The target was CheX, a chemotaxis protein from a Deltaproteobacteria bacterium. Its site was a mostly helical surface, where a methionine-rich hydrophobic patch lay beside several acidic residues.

Target sequence: MRTAVEAKMSTAAELCQNVQDLFGEAVSRALADIFSEMIPLPLGAAGDVEKRPEQFEDGFSALVGFVGDRRGLFGIHCNRELGQQCYQAMLGMDDDGTDEDIRDLVGEVANMLAGGVKAFLLDTGMSIEIAVPQVFSGGRYQVYLPAGGRWNGWVFQVNDAEILVELKLLD

Starting nanobody: DVQLVESGGGLVQPGGSLRLSCAASESSFDLSNMAWYRQGPGEQRELVAVILGSNFRYYADSVKGRFTISRDNAKNMVYLLMSNLRPEDTAVYYCNRLRGEPWGQGTQVTVSS

Modelled complex:
Amino acid sequence: MRTAVEAKMSTAAELCQNVQDLFGEAVSRALADIFSEMIPLPLGAAGDVEKRPEQFEDGFSALVGFVGDRRGLFGIHCNRELGQQCYQAMLGMDDDGTDEDIRDLVGEVANMLAGGVKAFLLDTGMSIEIAVPQVFSGGRYQVYLPAGGRWNGWVFQVNDAEILVELKLLD
Amino acid sequence: DVQLVESGGGLVQPGGSLRLSCAASESSFDLSNMAWYRQGPGEQRELVAVILGSNFRYYADSVKGRFTISRDNAKNMVYLLMSNLRPEDTAVYYCNRLRGEPWGQGTQVTVSS
């Protein structure tokens, strides 16, 4: 029988691990729905990422903060070519779009991903509120996340490229 | 099985305005990824406007600044507000899910000079 201190510490560790697994499942389901319903490109199975990239090149990124029963951020990242392919596939047209068009798409994908995660977590009894996505792009850039907490990343293969989804869980 | 019914078309002079409506037959129908298309005489159907989620909108170059797509989930409706109409906007207009099928009958818009 564990002491109250040991029970609290062990329970917190188990809850963190369980919460990360729930977020991973939520992310995978939400992204699959987006690609089955809106962006008709094959989405590969998720692969775990052990190391967060130090920087991104020629790409688009969106961050979505959340608060509530848990606090943290989601990030979604893709390179320019994949962003253009998603835009073309979604519209059913041979049009690369402008950078503004791709940023708007990536922002809406981030919004839908976060919304899908929120809906999934609510069904498990966890409530979070989603902030408006912040979108970045550039030839070479860094995306800064708050210090502390626990980071997880997942890559999803799409054509010859990948989408990185990340989670920074602060509480 | 859900029916999408277009309405609001008509005959209008150049420079005029029209608002097209798209009614979904069931209130549970998800309107998050809807589009308007048009098909002019002897032409292929072309994408005119897209409404995706909360913030994403797309407009064909030929209608940018003149057309506005919108959605009212409470009324289960999607709209296309067309202003400053030109003769080349003459077409049958259709609403659908983005890349969806099947097509409804559409609503005729005629802009006569």
């Amino acid at each position: 029988m564990r002491t109250a201190v040991e029970a609290k510490m062990s329970t917190a560790a188990e809850l963190c691990q369980n919460v990360q697994d729930l977020f991973g499942e939520a992310v995978s389901r939400a992204l699959a729905d987006i690609f089955s319903e809106m962006i008709p490109l094959p989405l590969g199975a998720a692969g775990d990422v052990e190391k967060r990239p130090e920087q991104f090149e020629d790409g688009f990124s969106a961050l979505v903060g959340f608060v509530g029963d848990r606090r943290g951020l989601f990030g979604i990242h893709c390179n320019r070519e994949l962003g253009q392919q998603c835009y073309q596939a979604m519209l059913g047209m041979d049009d690369d779009g402008t950078d503004e068009d791709i940023r708007d798409l990536v922002g809406e994908v981030a919004n839908m991903l976060a919304g899908g995660v929120k809906a999934f977590l609510l069904d498990t009894g966890m409530s979070i509120e989603i902030a408006v996505p912040q979108v970045f792009s550039g030839g070479r850039y860094q995306v800064y996340l708050p210090a502390g907490g626990r980071w997880n990343g997942w890559v999803f293969q799409v054509n010859d490229a990948e989408i990185l989804v990340e989670l920074k869980l602060l509480d | 099985d859900v029916q999408l019914v277009e309405s609001g078309g008509g005959l209008v002079q150049p420079g005029g305005s029209l608002r097209l409506s798209c009614a979904a037959s069931e209130s549970s129908f998800d309107l998050s990824n809807m589009a308007w298309y048009r098909q002019g005489p002897g032409e292929q159907r072309e994408l005119v406007a897209v409404i995706l989620g909360s913030n994403f909108r797309y407009y064909a170059d030929s209608v940018k600044g003149r057309f506005t797509i919108s959605r009212d989930n409470a009324k289960n409706m999607v709209y296309l507000l067309m202003s400053n109409l030109r003769p080349e906007d003459t077409a049958v207009y259709y609403c659908n899910r983005l890349r969806g099928e099947p097509w409804g009958q559409g609503t005729q818009v005629t802009v006569s000079s």

Everything here is in silico, so both the structures and the binding outcomes are a model's predictions rather than measurements. Residues are numbered sequentially along each chain, without an antibody numbering scheme.

CDR2 supplied much of the starting interface. Binder Leu52, Phe56 and Tyr58 covered a patch including target Met38, Tyr87, Met90, Leu91 and Met93, while the backbone of binder Ser54 and Asn55 hydrogen-bonded to target Glu108. From CDR3, Leu98 and Arg99 both reached target Met90.

N55G sharply decreased predicted affinity relative to the starting design. The model could not place this mutant reliably, so its contacts were unknown. Glycine could in principle make the same backbone hydrogen bond to target Glu108 as Asn55, but its flexibility may have loosened the CDR2 turn.

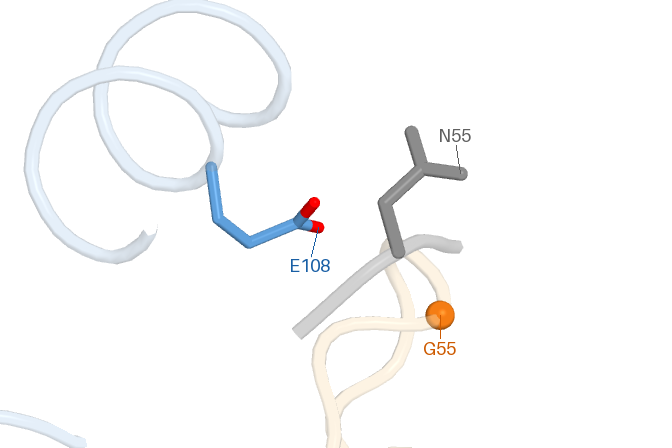
N55G overlaid on the earlier pose, with the old side chain in gray, the new residue in orange and target Glu108 in blue. In every panel, a dashed line is a polar contact in that particular model; some don't hold up in repeat predictions, and the text doesn't count them.

L52F+R99H was predicted to diminish binding greatly. Binder Leu52 had rested against target Met38, Met90 and Glu108, and binder Arg99 had hydrogen-bonded to the backbone of both methionines. Rigid rings might have disturbed either spot, but with two mutations and no dependable pose, neither could be blamed alone.

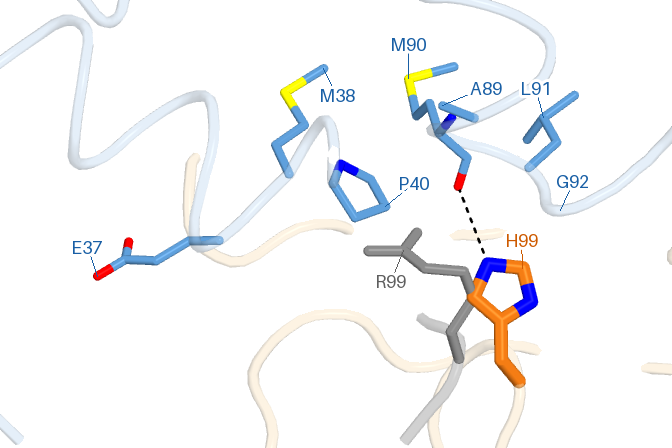
R99H beside target Met38, Pro40, Met90 and their neighbors.

With G53V+S54G+N55H+Y58R, predicted affinity fell steeply, and no convincing complex emerged. Three mutations rebuilt the turn facing target Glu108, and the fourth put a charge where binder Tyr58 had covered target Leu91 and Met93. Altered loop shape and lost hydrophobic packing were both plausible causes.

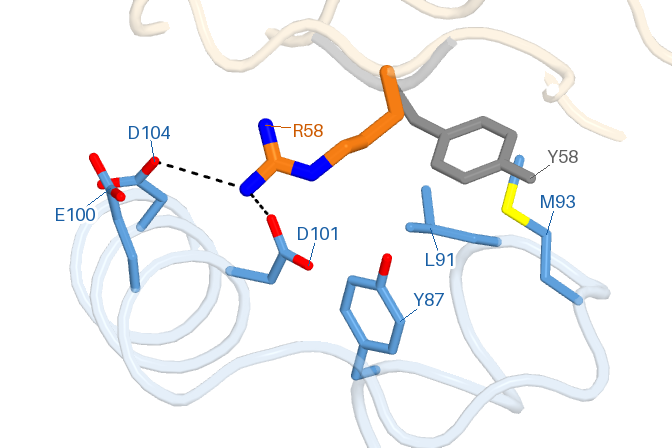
Y58R among target Tyr87, Leu91, Met93, Glu100, Asp101 and Asp104.

L98E brought a large decrease in predicted affinity. Binder Leu98 had lain against target Met90, whereas the mutant's placement was uncertain. A carboxylate is costly to strip of water, and a methionine side chain probably offered little in return.

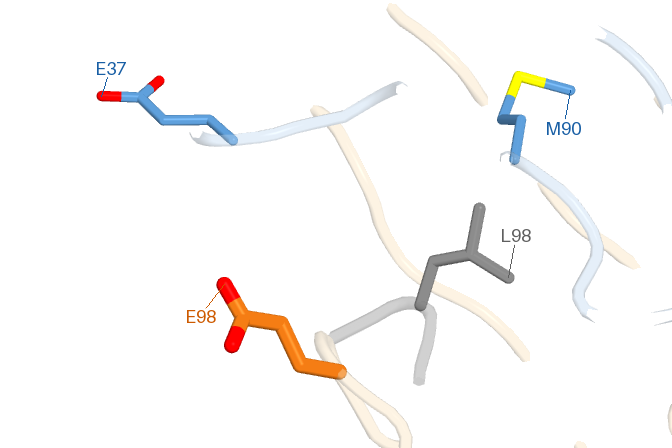
L98E superimposed on the earlier pose, near target Glu37 and Met90.

L98W was also predicted to weaken binding severely, again without a trustworthy pose. Hydrophobicity alone was apparently not enough next to target Met90, and the broad indole may not have fitted the space that leucine occupied.

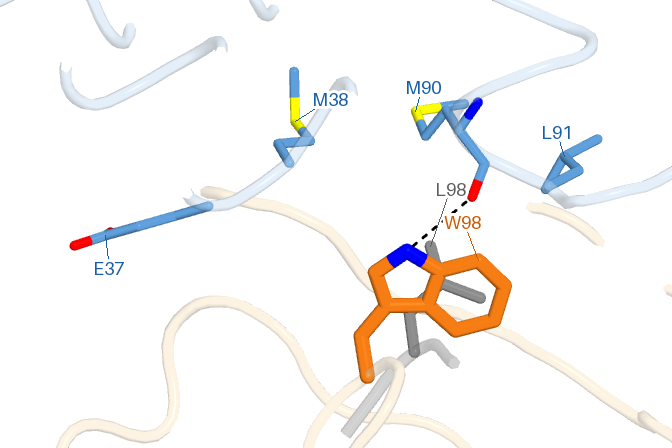
L98W with target Glu37, Met38, Met90 and Leu91.

R99K lowered predicted affinity. Binder Arg99 had touched target Pro40 and bridged the backbones of target Met38 and Met90, but the lysine mutant could not be positioned with confidence. Since the charge was preserved, arginine's reach or its spread of hydrogen-bond donors probably mattered in this background.

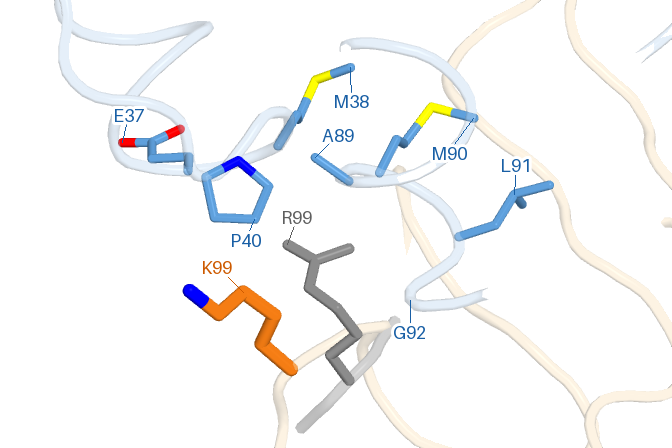
R99K laid onto the earlier pose, near target Met38, Pro40 and Met90.

N55I increased predicted affinity. Binder Ile55 kept the backbone hydrogen bond to target Glu108 and added packing against target Asp104, Gly107 and Glu108, while binder Leu52 gained contact with target Met112. A glycine in a helix leaves a shallow hollow, which a nonpolar side chain could plausibly cover. This mutant replaced the starting design as the best so far.

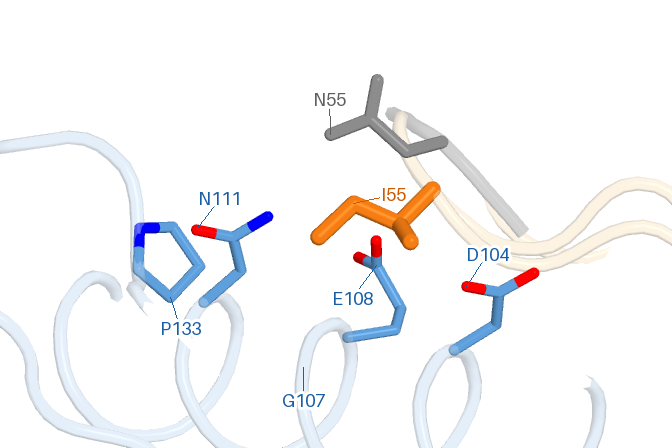
N55I facing target Asp104, Gly107, Glu108, Asn111 and Pro133.

Added to that design, N33Y+V50K+F56R+R99E was predicted to diminish binding drastically. Binder Val50 had touched target Leu91, and binder Phe56 had nestled among target Tyr87, Met90 and Leu105, so two charges landed on largely nonpolar surface. Glutamate also could not donate the hydrogen bonds of binder Arg99. No reliable structure was available to separate these explanations.

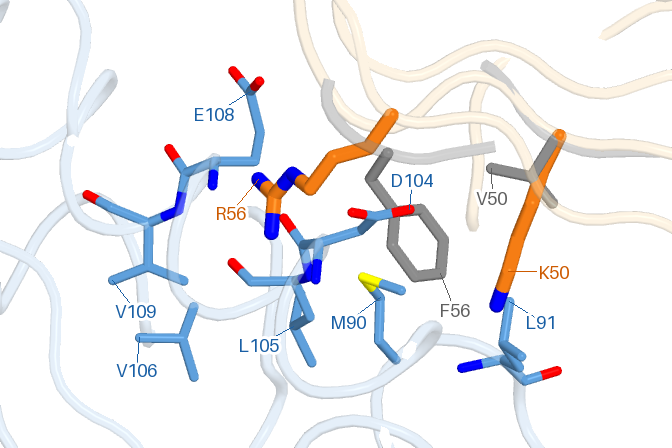
F56R and V50K overlaid on the earlier pose, with target Met90, Leu91, Asp104, Leu105 and Glu108.

Predicted affinity decreased with S54V+L98R. Binder Val54 retained the backbone bond to target Glu108 but lost serine's hydrogen bond to target Asn111. Binder Arg98 traded leucine's packing against target Met90 for contact with target Leu91 and hydrogen bonds to the backbone of both. Those bonds may not have repaid the cost of partly burying a charge, though the valine could also have contributed.

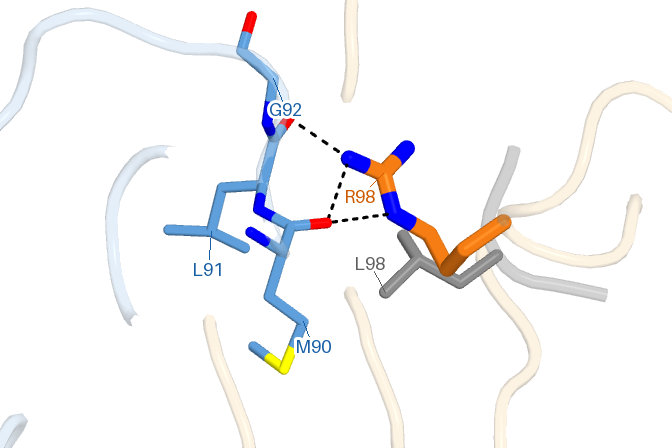
L98R next to target Met90, Leu91 and Gly92.

L52W+S54E+I55L+R99H was predicted to boost binding. Binder Trp52 kept leucine's partners and also reached target Ile34 and Val109, suggesting that it filled the hydrophobic patch more fully. Binder Glu54 held the backbone bond to target Glu108 but lost the bond to Asn111, and binder Leu55 exchanged target Asp104 for Pro133. Of arginine's contacts, binder His99 retained only the hydrogen bond to the backbone of target Met90.

The tryptophan was a tempting explanation, but no mutant isolated it. R99H had earlier been part of a large predicted loss, which shows how little a combination says about any one member. All four mutations were carried forward.

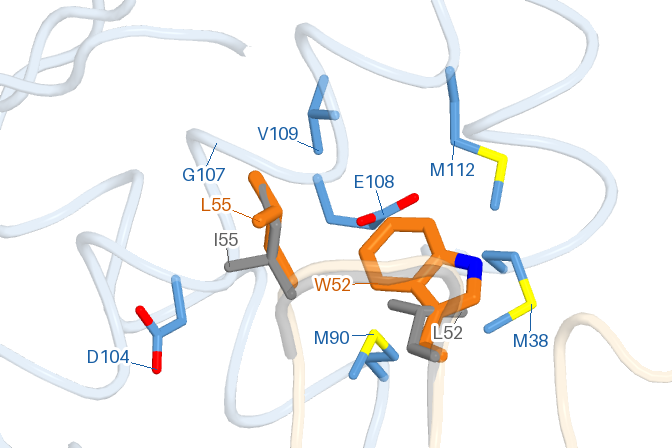
L52W and I55L against target Met38, Met90, Gly107, Glu108, Val109 and Met112.

N33L+L55I raised predicted affinity further. In CDR1, Leu33 touched target Met38 as asparagine had, presumably with a better chemical match. Restoring binder Ile55 recovered contact with target Asp104 in place of Pro133, and binder Trp52 picked up target Ile39. Either mutation could have driven the gain, and both entered the best design so far.

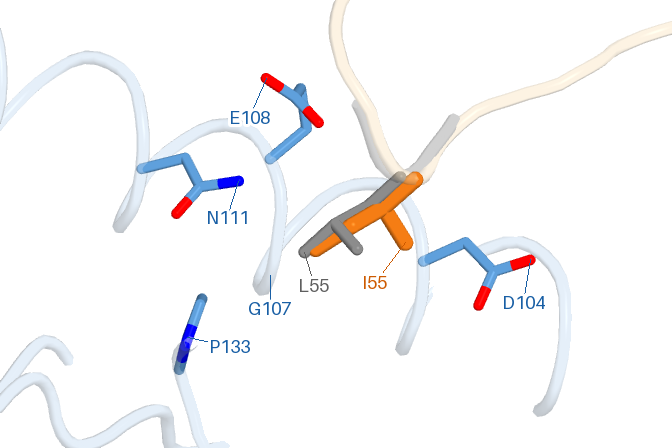
L55I alongside target Asp104, Gly107, Glu108, Asn111 and Pro133.

Against this new baseline, S32Y+V50T reduced predicted affinity. Binder Ser32 had only grazed target Met38 and Met112, and tyrosine found no lasting contact there. Binder Thr50 still met target Leu91, but brought a hydroxyl to a nonpolar contact, which may have been unfavorable.

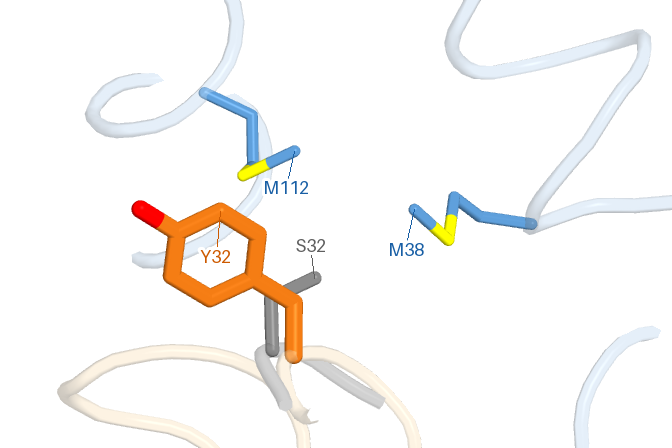
S32Y shown with target Met38 and Met112.

Y58I caused a steep drop in predicted affinity. Binder Ile58 kept target Leu91, lost Met93 and touched Tyr87 and Asp101 instead, while binder Leu33 gained target Met90. The new contacts evidently did not compensate, perhaps because a short, branched side chain could not reproduce the ring's flat cover over target Leu91 and Met93.

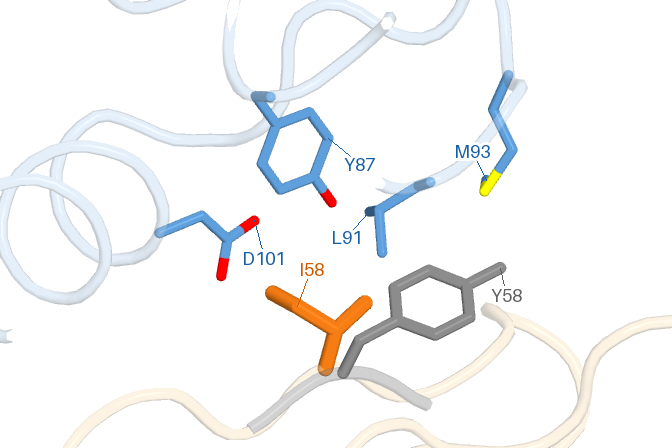
Y58I amid target Tyr87, Leu91, Met93 and Asp101.

For S32D+H99Y, the model predicted much weaker binding. Binder Asp32 brushed target Met38 and Met112 as lightly as serine had. Binder Tyr99 hydrogen-bonded to the backbone of target Ala89, Met90 and Leu91, where histidine had bonded only to Met90. These contacts did not explain the loss.

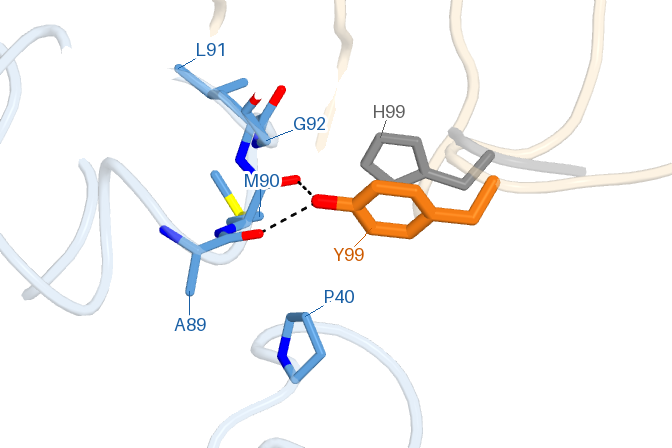
H99Y near target Pro40 and the stretch from Ala89 to Gly92.

S32T+L33D was predicted to diminish binding. Binder Thr32 settled more firmly against target Met112, binder Asp33 remained on target Met38, and binder Trp52 added target Leu105. Replacing leucine with a carboxylate beside a methionine may have outweighed the extra packing, although neither mutation was tried alone.

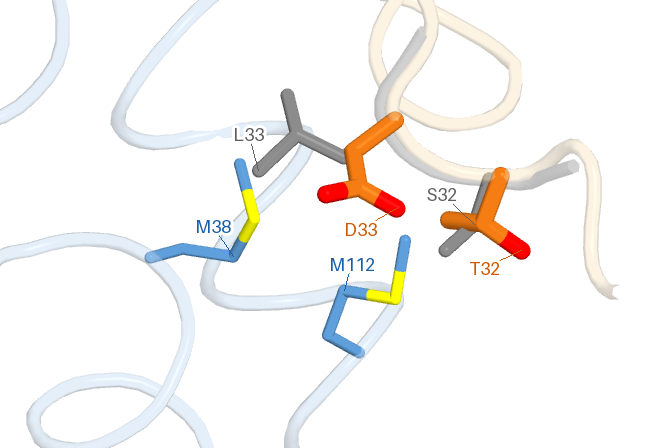
L33D and S32T beside target Met38 and Met112.

F56M decreased predicted affinity. Binder Met56 touched the same target residues as phenylalanine, namely Tyr87, Met90, Asp104 and Leu105, so the partners alone gave no explanation. A rigid aromatic ring may have filled that space better than a flexible chain.

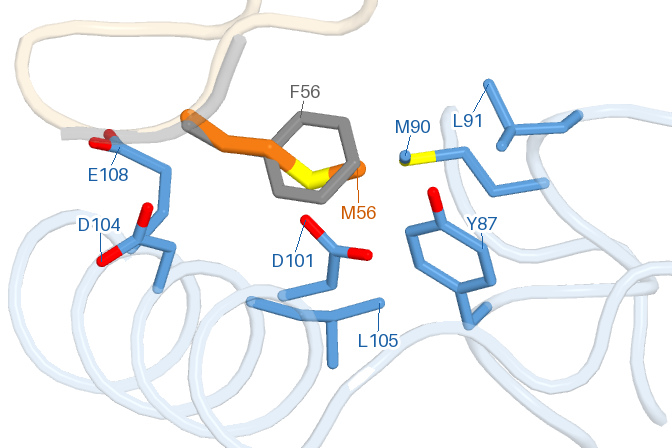
F56M surrounded by target Tyr87, Met90, Asp104, Leu105 and nearby residues.

The best design overall was the one produced by N33L+L55I, which differed from the start by N33L+L52W+S54E+N55I+R99H. Its predicted affinity was far higher than the starting nanobody's, and its interface was modelled with confidence.

Final sequence: DVQLVESGGGLVQPGGSLRLSCAASESSFDLSLMAWYRQGPGEQRELVAVIWGEIFRYYADSVKGRFTISRDNAKNMVYLLMSNLRPEDTAVYYCNRLHGEPWGQGTQVTVSS

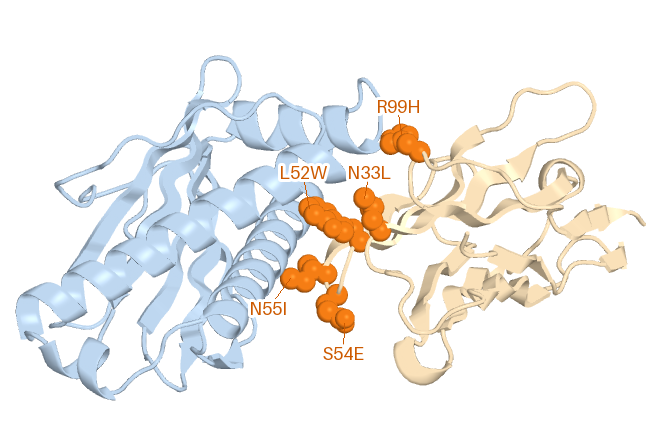
The whole final complex, with the target in pale blue, the binder in pale orange and the side chains that differ from the start as orange spheres.

For this target, the predictions favored a largely hydrophobic binding face centered on CDR2. Binder Phe56 sat against target Tyr87, Met90 and Leu105, and binder Tyr58 lay over target Leu91 and Met93. Single mutations supported an aromatic ring at both positions, especially 58. They also supported isoleucine at binder position 55, covering target Gly107, while the backbone at binder positions 54 and 55 hydrogen-bonded to target Glu108.

A large aromatic at binder position 52, among the target's methionines, and nonpolar residues at binder positions 33 and 50 were favored too, though only in combinations. In CDR3, the predictions preferred a medium-sized hydrophobic residue, Leu98, against target Met90. Arginine or, in the right company, histidine served at binder position 99 to hydrogen-bond to the target backbone.

The changes to avoid, by these predictions, were glycine at binder position 55, glutamate or tryptophan at 98, and lysine at 99. Combinations that put charges at binder positions 33, 50, 56 or 58 also fared poorly. Despite the site's acidic residues, no mutant that introduced lysine or arginine increased predicted affinity.